The starting design is a 66-residue minibinder that lays a strand and a helix against its target, a phage tail protein from Actinomycetes.

Target sequence: MDTSPAAGGLAMDNDTFFGAVSMAHNFTVAIDRSRYELGAWATASGLSVSWQVAEYRSGDHWNHPLVFPGVPQYEKIRLSRAACRDSRIVQEWLSETSIRNEPLTGAISLVNWEGQPTITWELKEFFPAAWGIEAFDSAGGSVALETLDLVHTGFLDDDLLPGNPGPPPRRAS

Starting design: SIMRIILTLVDKDGETKRYEIEFDSDDYDDDEIREMMDDMFDLFDELREEHPDGSVVLELHFEPNQ

Structure prediction before any mutation:
């Protein structure tokens, strides 16, 4: 059974338009000059606002041309996932004083089922602002939600093009 | 940078217990900060095991020195 050449992973009703891509996506974070790989994240917010603003800002209302030093004017990027072994890697990363002494650069990518980036947001500068793990009992099962908040100074416009890679790969693992 | 590490337990009865440390990360090296975070993370795991019907939140907050 199932020897069909069409036995790809997407033997669905075809053209479920929006769904196939967005339902399987994960977000990854690439940090320039970092050995830390923070793993995959299930949700990210604050990215679509900047993407929408790039579409509206050209004329809309804006607004926050007044990004003053020391006062973040952009929505935070919030990443969330079920806590996992990579949560310890994030903890180790956040323990390094270097990430708090100077702005980080890097990118966030939306990655499809095959691990290919479909959209990459290259960040001008960012910092971690908060990180947390909330564990609670749900129906007798252990559930832990991990969130990472990043504050940033904006996106690079050309970094919104599909296929634009993040920083050069430096991973050894 | 000013770091705060906050660990909050809310037990099944709604009673809250909070553990908090705050420090200037410029006063410590990376190993010392990792040890502080490891200790708080270990306590987080212990509280989860001791209070399976409760809620445990570990938070880390950063504010740059300006």
């Amino acid at each position: 059974m199932d020897t069909s050449p069409a036995a790809g992973g997407l033997a669905m009703d075809n053209d479920t338009f929006f769904g196939a891509v967005s339902m399987a996506h994960n977000f990854t974070v690439a940090i320039d000059r970092s050995r830390y790989e923070l793993g995959a994240w299930a949700t990210a917010s604050g990215l679509s606002v900047s993407w929408q603003v790039a579409e509206y800002r050209s004329g809309d209302h804006w607004n926050h041309p007044l990004v003053f030093p020391g006062v973040p004017q952009y929505e935070k990027i919030r990443l969330s996932r079920a806590a996992c072994r990579d949560s310890r890697i994030v903890q180790e990363w956040l323990s390094e004083t270097s990430i708090r002494n100077e702005p980080l650069t890097g990118a966030i990518s939306l990655v499809n089922w095959e691990g290919q980036p479909t959209i990459t947001w290259e960040l001008k500068e960012f910092f971690p602002a908060a990180w947390g793990i909330e564990a609670f009992d749900s129906a007798g099962g252990s559930v832990a939600l991990e969130t990472l908040d990043l504050v940033h100074t904006g996106f690079l416009d050309d970094d919104l093009l599909p296929g634009n890679p993040g920083p050069p790969p430096r991973r050894a693992s | 940078s000013i770091m705060r590490i906050i660990l909050t337990l809310v037990d099944k009865d709604g009673e809250t217990k909070r553990y908090e440390i705050e420090f200037d990360s410029d006063d410590y090296d990376d190993d010392e900060i990792r040890e502080m975070m490891d200790d708080m993370f270990d306590l987080f795991d212990e509280l989860r095991e001791e209070h399976p019907d409760g809620s445990v939140v570990l938070e880390l907050h950063f504010e740059p020195n300006q």

In the binder's third strand, Val56, Leu58, Leu60 and Phe62 form backbone hydrogen bonds with target Ala135, Ile133, Trp131 and Ala129, respectively. From the binder's helix, Phe41 and Phe44 cover side chains of that target strand, while Ile33 and Met37 rest against a target helix around Ser95.

All structures and outcomes here are computed predictions, and none has been tested by experiment. Each mutant is made from, and compared with, the best binder so far, called the working design.

## Mutant 1: Asp53 to Pro

Asp53 lies in a binder loop, close to the like charge of target Asp137. The binder with Pro here is a weaker predicted hit than the working design, so Asp stays. Pro53 only grazes target Asp137. Any relief from repulsion may be outweighed by proline's restriction of the loop backbone.

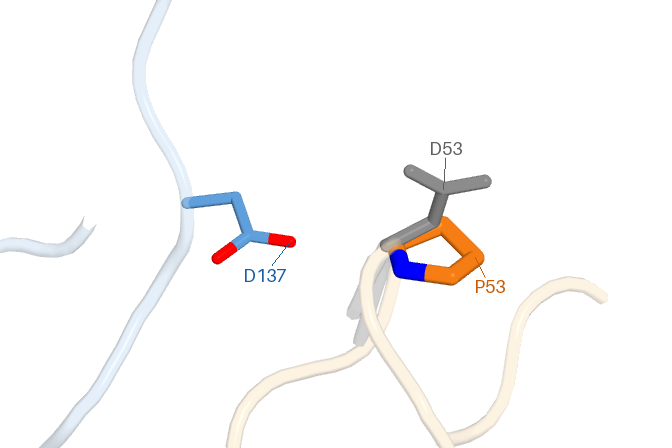
Asp53 to Pro near target Asp137, with the old binder laid onto the new pose, the old side chain gray, the new one orange and the target residue blue. Each close-up shows one of several predicted models, with close polar atoms joined by dashes; only those that persist from model to model count as bonds in the text.

## Mutant 2: Leu58 to Gln

Leu58, in the third strand, pairs through its backbone with target Ile133. Checked in silico, Gln looks like a large downgrade and is dropped. The mutant has no reliable placement on the target. Gln can form the same backbone bonds, so the likely cause is the loss of a hydrophobic side chain that supports the strand.

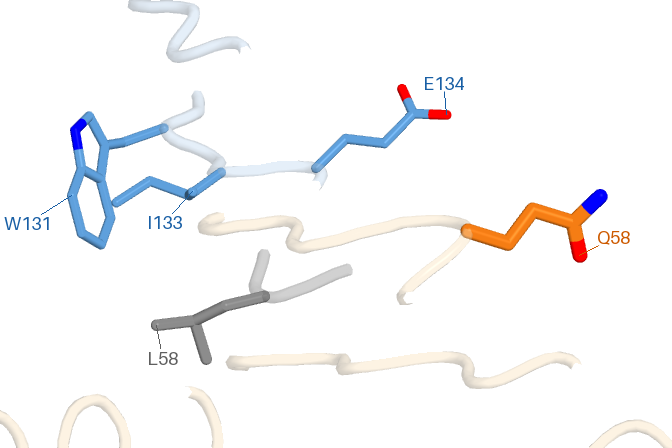
Leu58 to Gln, laid onto the earlier pose beside target Trp131, Ile133 and Glu134.

## Mutant 3: Arg34 to Asp

Arg34, on the binder's helix, makes only glancing contact with target Ser95. With the charge reversed, the predicted interaction is essentially undisturbed, and the working design keeps Arg. Asp34 brushes target Gln91, Glu92 and Ser95, and binder Met37 gains contact with target Trp131. In this setting, position 34 seems too lightly engaged for its charge to matter.

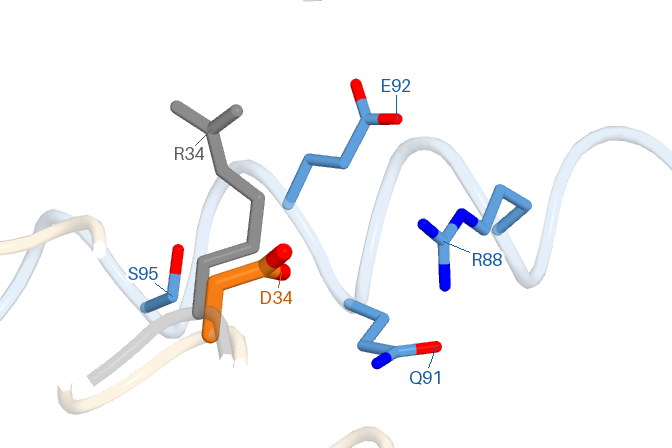
Arg34 to Asp, with target Arg88, Gln91, Glu92 and Ser95.

## Mutant 4: Asp30 to Gln

Asp30, on the helix, hydrogen-bonds to target Thr97 but also presses against the negatively charged target Glu96. With Gln here, the mutant likely ranks above the working design as a binder, and the change is carried forward.

Gln30 hydrogen-bonds to target Glu92 and Ser95 and lies against Ser95 and Glu96. Binder Arg34 gains a salt bridge to target Glu92, and binder Ser25 engages target Ser98. Binder Asp38 and Phe62 lose their contacts with target Gln91 and Arg100, respectively. A neutral amide probably suits this acidic patch because it donates hydrogen bonds without being repelled.

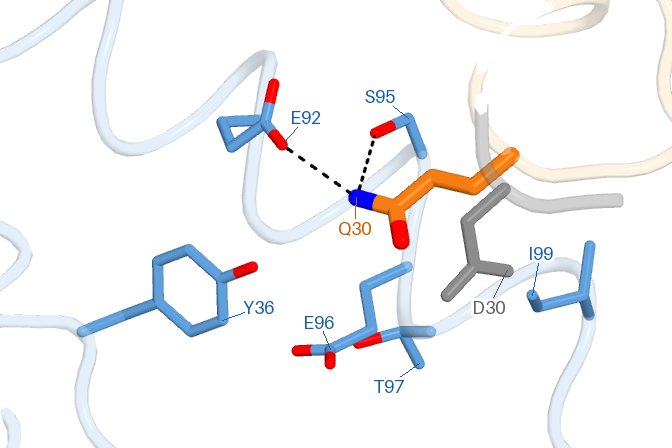
Asp30 to Gln among target Tyr36, Glu92, Ser95, Glu96, Thr97 and Ile99.

## Mutant 5: Asp38 to Leu

Asp38, on the helix, now has no lasting contact with the target. The binder with Leu here is a much weaker predicted hit, so Asp stays. Leu38 finds no steady partner either, and binder Phe41 loses contact with target Ile133. The helix may sit differently, though the contacts hardly explain so large a drop.

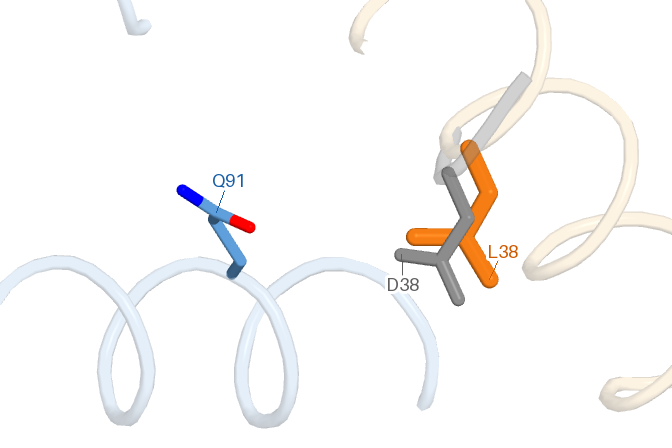
Asp38 to Leu near target Gln91.

## Mutant 6: Phe41 to Tyr, Arg48 to Gln, Val57 to Phe

On the helix, Phe41 touches target Gln91, Trp131 and Ile133, and Arg48 touches target Ala135. On the strand, Val57 meets target Glu134. In silico, the trio looks like a major downgrade and is set aside.

Gln48 and Phe57 keep the old partners, but Tyr41 trades target Trp131 for Arg88, and binder Gln30 loses its bond to target Glu92. The added hydroxyl may fit poorly in a hydrophobic site, although no single change can be blamed.

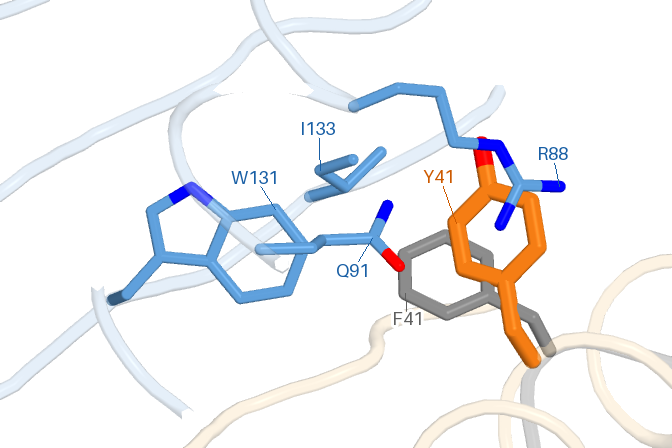
Phe41 to Tyr, with target Arg88, Gln91, Trp131 and Ile133.

## Mutant 7: Leu58 to Asp

Leu58, the backbone partner of target Ile133, now gives way to a charged residue. Due to this change, the modelled interaction is severely undermined, and Leu stays. As with Gln, no convincing bound arrangement emerges. The two results suggest that this position needs a nonpolar side chain, perhaps to hold the binder's fold together.

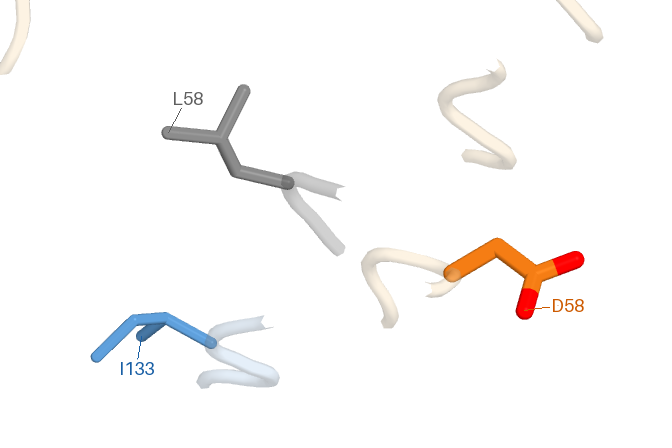
Leu58 to Asp, laid onto the earlier pose beside target Ile133.

## Mutant 8: Phe44 to Val

Phe44 reaches from the helix to target Ile133 and Ala135. With Val here, the binder likely ranks far below the working design, which keeps Phe. The mutant adopts a different pose, with Val44 against target Trp51. Valine is smaller and less suited to helices, so it probably cannot maintain the original fit.

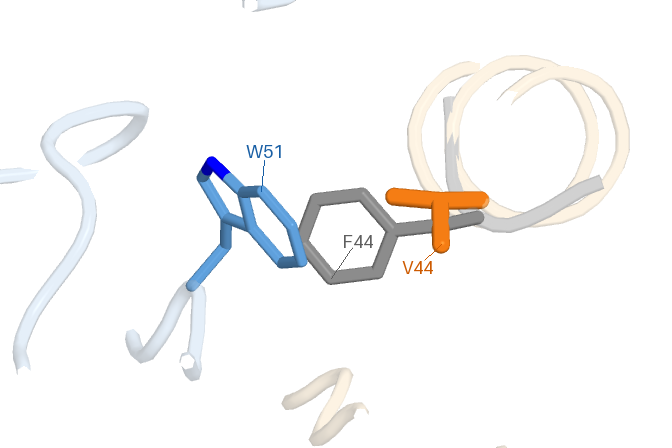
Phe44 to Val near target Trp51, with the old binder laid onto the new pose.

## Mutant 9: Tyr28 to Asp, Asp53 to Glu, Ser55 to Gly

In the binder's loops, Tyr28 grazes target Ile99 and Asp53 sits near target Asp137. Strand residue Ser55 skims target Glu134 and Ala135. The binder with all three changes is a far weaker predicted hit, and none is kept.

The mutant cannot be placed with confidence. Glycine may loosen the strand, or losing the tyrosine ring may weaken the fold, but these effects cannot be separated.

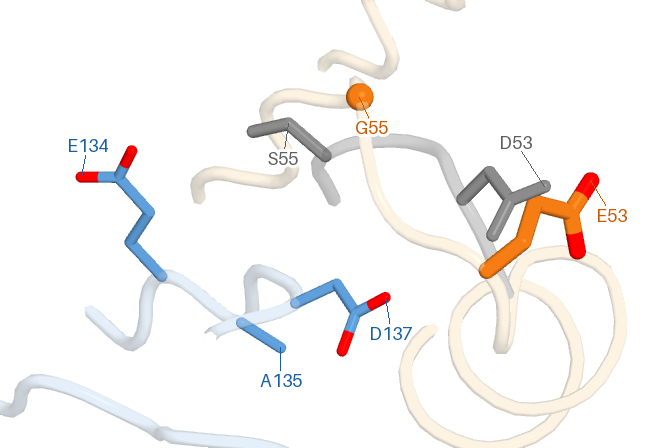
Asp53 to Glu and Ser55 to Gly, laid onto the earlier pose by target Glu134, Ala135 and Asp137.

## Mutant 10: His61 to Thr

His61, on the strand, lightly contacts target Ala129 and Ala130. Checked computationally, Thr looks like a downgrade, so His stays. Thr61 makes the same light contacts, while binder Asp38, Ser55 and Phe62 gain contacts with target Gln91, Phe136 and Ala130, respectively. These gains leave the decline unexplained.

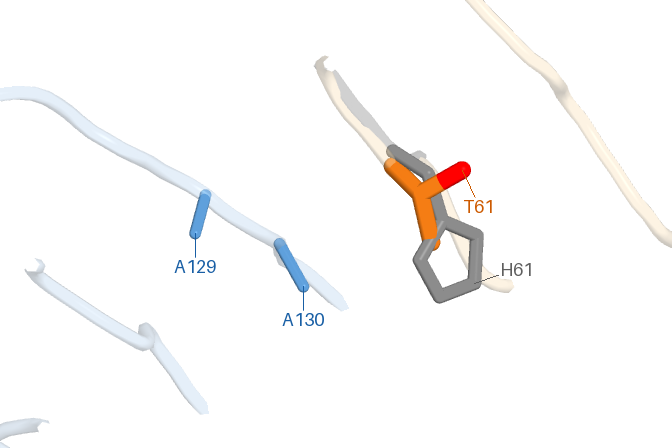
His61 to Thr beside target Ala129 and Ala130.

## Mutant 11: Arg34 to Val

In the working design, helix residue Arg34 forms a salt bridge with target Glu92. Due to the change to Val, the predicted interaction is greatly undermined, and Arg stays.

Val34 only brushes target Gln91 and Ser95. The bridge goes, as does the bond from binder Gln30 to target Glu92, though binder Asp38 regains target Gln91. Valine probably offers too little contact to compensate. The harmless Asp change, by contrast, came before there was a bridge to lose.

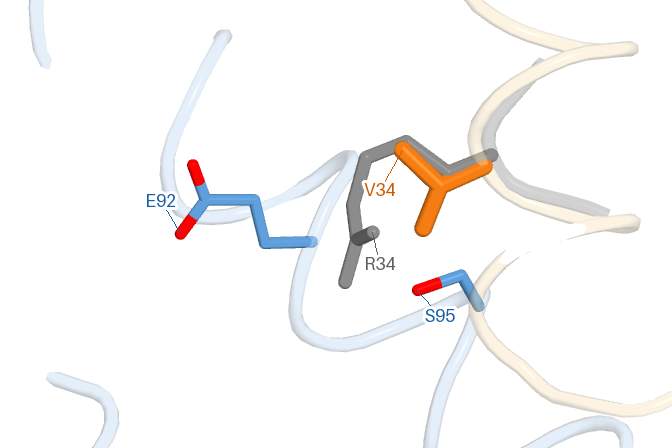
Arg34 to Val, with target Glu92 and Ser95.

## Mutant 12: Ser25 to Phe, Arg48 to Lys, Val56 to Ile

Loop residue Ser25 nestles against target Ser98 and hydrogen-bonds to its backbone. Helix residue Arg48 touches target Ala135, the backbone partner of strand residue Val56. With these changes, the binder likely ranks far below the working design and is discarded.

Phe25 lies against target Arg100 instead, and binder Phe62 also loses target Ser98. Lys48 scarcely reaches target Ala135, while Ile56 keeps the pairing. Losing the serine hydroxyl is a plausible cause, though it is not tested alone.

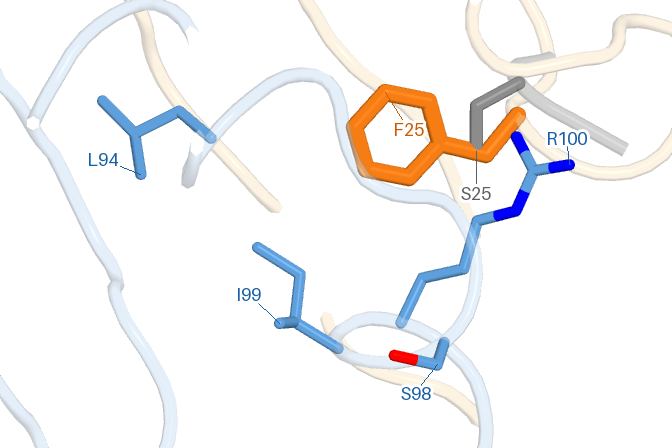
Ser25 to Phe, with target Leu94, Ser98, Ile99 and Arg100.

## Mutant 13: Val57 to Arg

Val57, on the strand, rests against target Glu134. The binder with Arg here is a stronger predicted hit and becomes the working design. Arg57 touches the same glutamate, with no salt bridge evident. A long, positive side chain plausibly complements this acidic neighbour better than valine does, especially on a binder rich in negative charge.

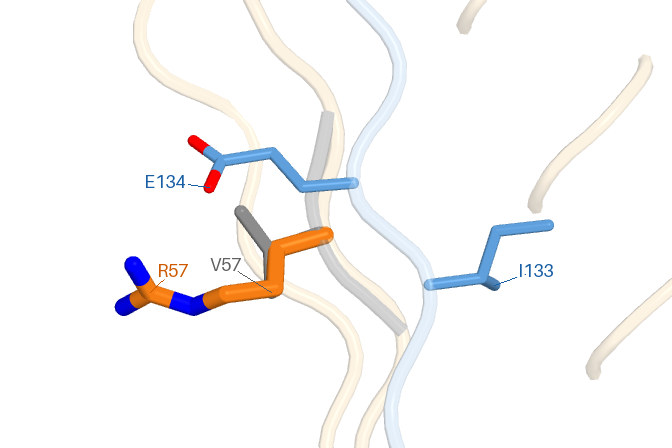
Val57 to Arg beside target Ile133 and Glu134.

## Mutant 14: Pro52 to Glu

Pro52, in a loop, just reaches target Asp137. In silico, Glu looks like a downgrade, so Pro stays. Glu52 is equally peripheral, although binder Asp53 gains a backbone hydrogen bond to target Asp137 and binder Leu58 settles against target Ile133. Extra negative charge near the target's aspartate, or a floppier loop, may outweigh those gains.

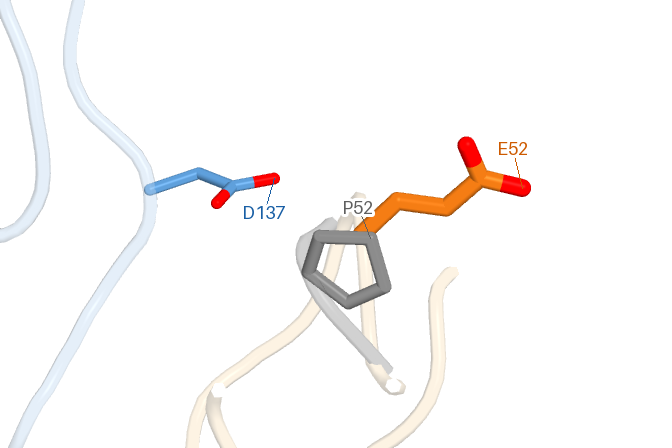
Pro52 to Glu near target Asp137.

## Mutant 15: Ser1 to Tyr, Ser25 to Met, Tyr28 to Val

Among these loop residues, Ser1 grazes target Ser98, Ser25 hydrogen-bonds to its backbone, and Tyr28 skims target Ile99. Due to the combined changes, the modelled interaction is badly undermined, and none is kept.

Tyr1 meets target Arg100 and Phe127, Met25 meets target Arg100, and Val28 brushes target Thr97. Despite gains elsewhere, binder Gln30 loses its bonds to target Glu92 and Ser95. As in mutant 12, a bulky residue at 25 accompanies lost contact with target Ser98, which suggests, without proving, a preference for serine.

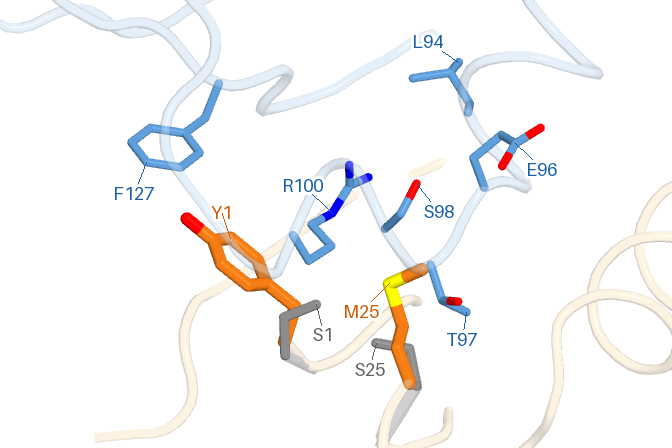
Ser25 to Met and Ser1 to Tyr, with target residues including Ser98, Arg100 and Phe127.

## Mutant 16: Arg34 to Trp, Phe44 to Leu, His61 to Met

On the helix, Arg34 bridges to target Glu92 and Phe44 touches target Ile133. On the strand, His61 skims target Ala129 and Ala130. With these changes, the binder likely ranks below the working design, which stands.

The pose differs: Trp34 lies against target Ile119, Trp121, Leu156 and Leu160, Leu44 meets target Trp51, and Met61 has no steady partner. Both mutants lacking Phe44 relocate, so its ring may help fix the pose, though here the tryptophan could also draw the binder away.

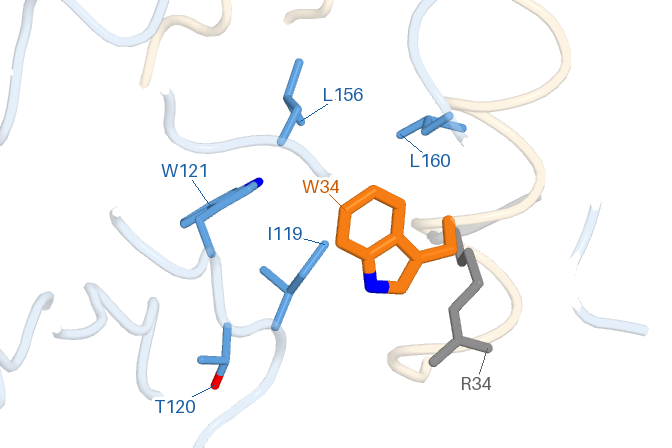
Arg34 to Trp by target Ile119, Trp121, Leu156 and Leu160, with the old binder laid onto the new pose.

## Mutant 17: Asp29 to Thr

Asp29, in the loop before the helix, has marginal contact with target Ile99. The binder with Thr here is a comparable predicted hit, and Asp stays. Thr29 makes no lasting contact, and binder Arg48 loses a hydrogen bond to target Ser142. Neither interaction appears to contribute much.

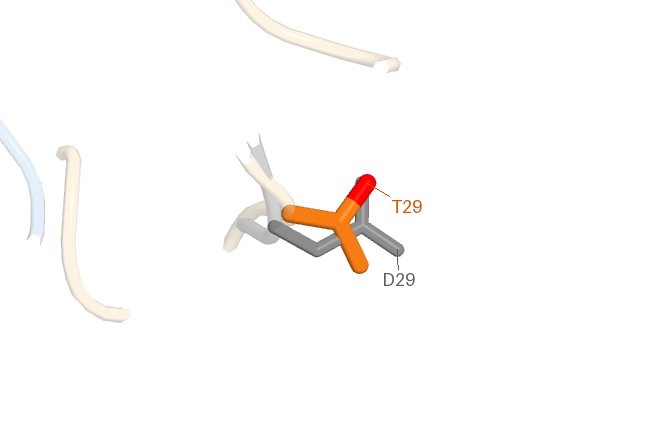
Asp29 to Thr, with no target residue close enough to draw.

## Mutant 18: Ile33 to Tyr, Arg57 to Thr, Leu60 to Phe

Helix residue Ile33 touches target Ser95 and Ile99. On the strand, Arg57 meets target Glu134, and Leu60 both pairs with and leans on target Trp131. Checked in silico, the set looks like a downgrade and is dropped.

The pose shifts, taking Tyr33 to target Ile119, Thr57 to target Ser50, and Phe60 to target Leu47 and Trp121. The larger rings may crowd the original interface, but losing the favorable Arg57 could also contribute.

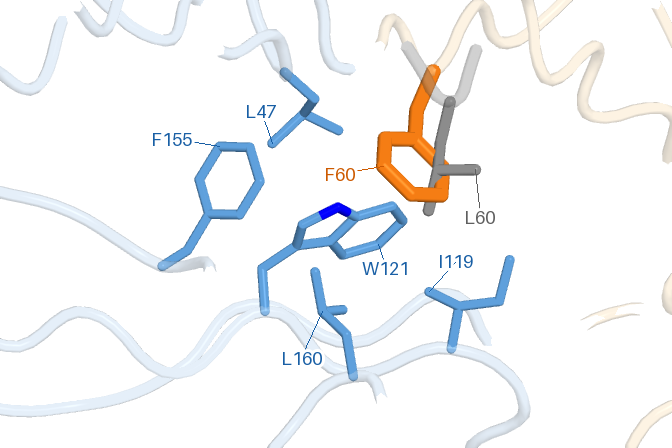
Leu60 to Phe by target Leu47, Ile119, Trp121, Phe155 and Leu160, with the old binder laid onto the new pose.

## Mutant 19: Arg34 to Leu, His61 to Glu, Phe62 to Ile

Helix residue Arg34 bridges to target Glu92. On the strand, His61 grazes target Ala129 and Ala130, while Phe62 contacts both, along with target Leu94 and Ser98. Due to these changes, the predicted interaction is reinforced, and all three are carried forward.

Leu34 lies against target Gln91, Glu92 and Ser95, and Glu61 remains peripheral. Ile62 keeps the backbone bond to target Ala129 and touches target Leu94, Ser98 and Phe127. Binder Ser1 gains hydrogen bonds to target Ser98, while binder Gln30 gives up some contacts. Leucine reaches farther than valine and favors helices, so it may make up for the lost bridge, but the credit belongs to the set.

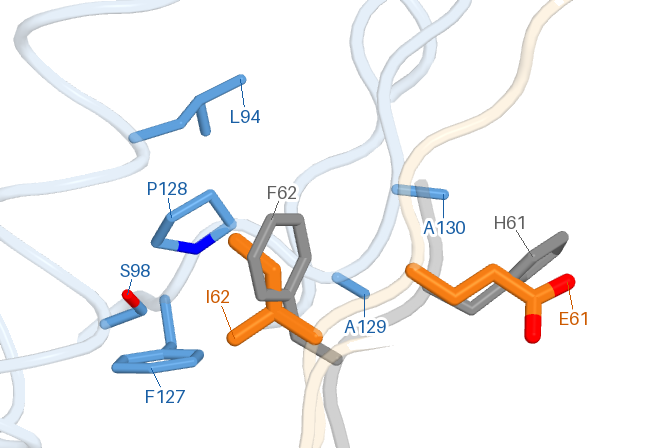
Phe62 to Ile and His61 to Glu, with target Leu94, Ser98 and Phe127 through Ala130.

## What this target favors

The best design is mutant 19, predicted to bind far better than the start. It carries Asp30 to Gln, Arg34 to Leu, Val57 to Arg, His61 to Glu and Phe62 to Ile.

Final design: SIMRIILTLVDKDGETKRYEIEFDSDDYDQDEILEMMDDMFDLFDELREEHPDGSVRLELEIEPNQ

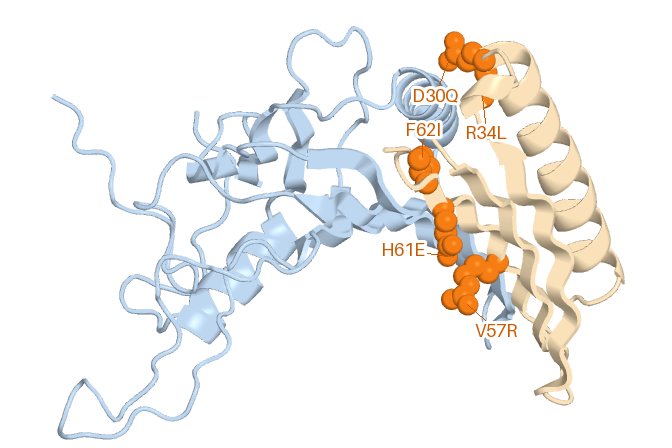
The final complex, with the target pale blue, the binder pale orange and side chains that differ from the start as orange spheres.

The predictions favor a binder that pairs positions 56, 58, 60 and 62 with the target strand from Ala129 to Ala135 and backs that pairing with hydrophobic side chains. Single changes support binder Leu58 and Phe44 most clearly, while the case for Phe41, Leu60 and Ile62 rests on combined changes.

Around this core, they favor a neutral hydrogen-bond donor at binder position 30, near target Glu92 and Glu96, and arginine at 57, beside target Glu134. Binder position 34 appears able to engage the target helix through either an arginine salt bridge or leucine packing, and a small hydroxyl side chain at 25 seems to suit target Ser98.

On the binder, the predictions argue against polar residues at 58, valine at 34 or 44, leucine at 38, glutamate at 52 and proline at 53. The last three replace residues with little direct hold on the target at that stage, so even lightly engaged positions call for care.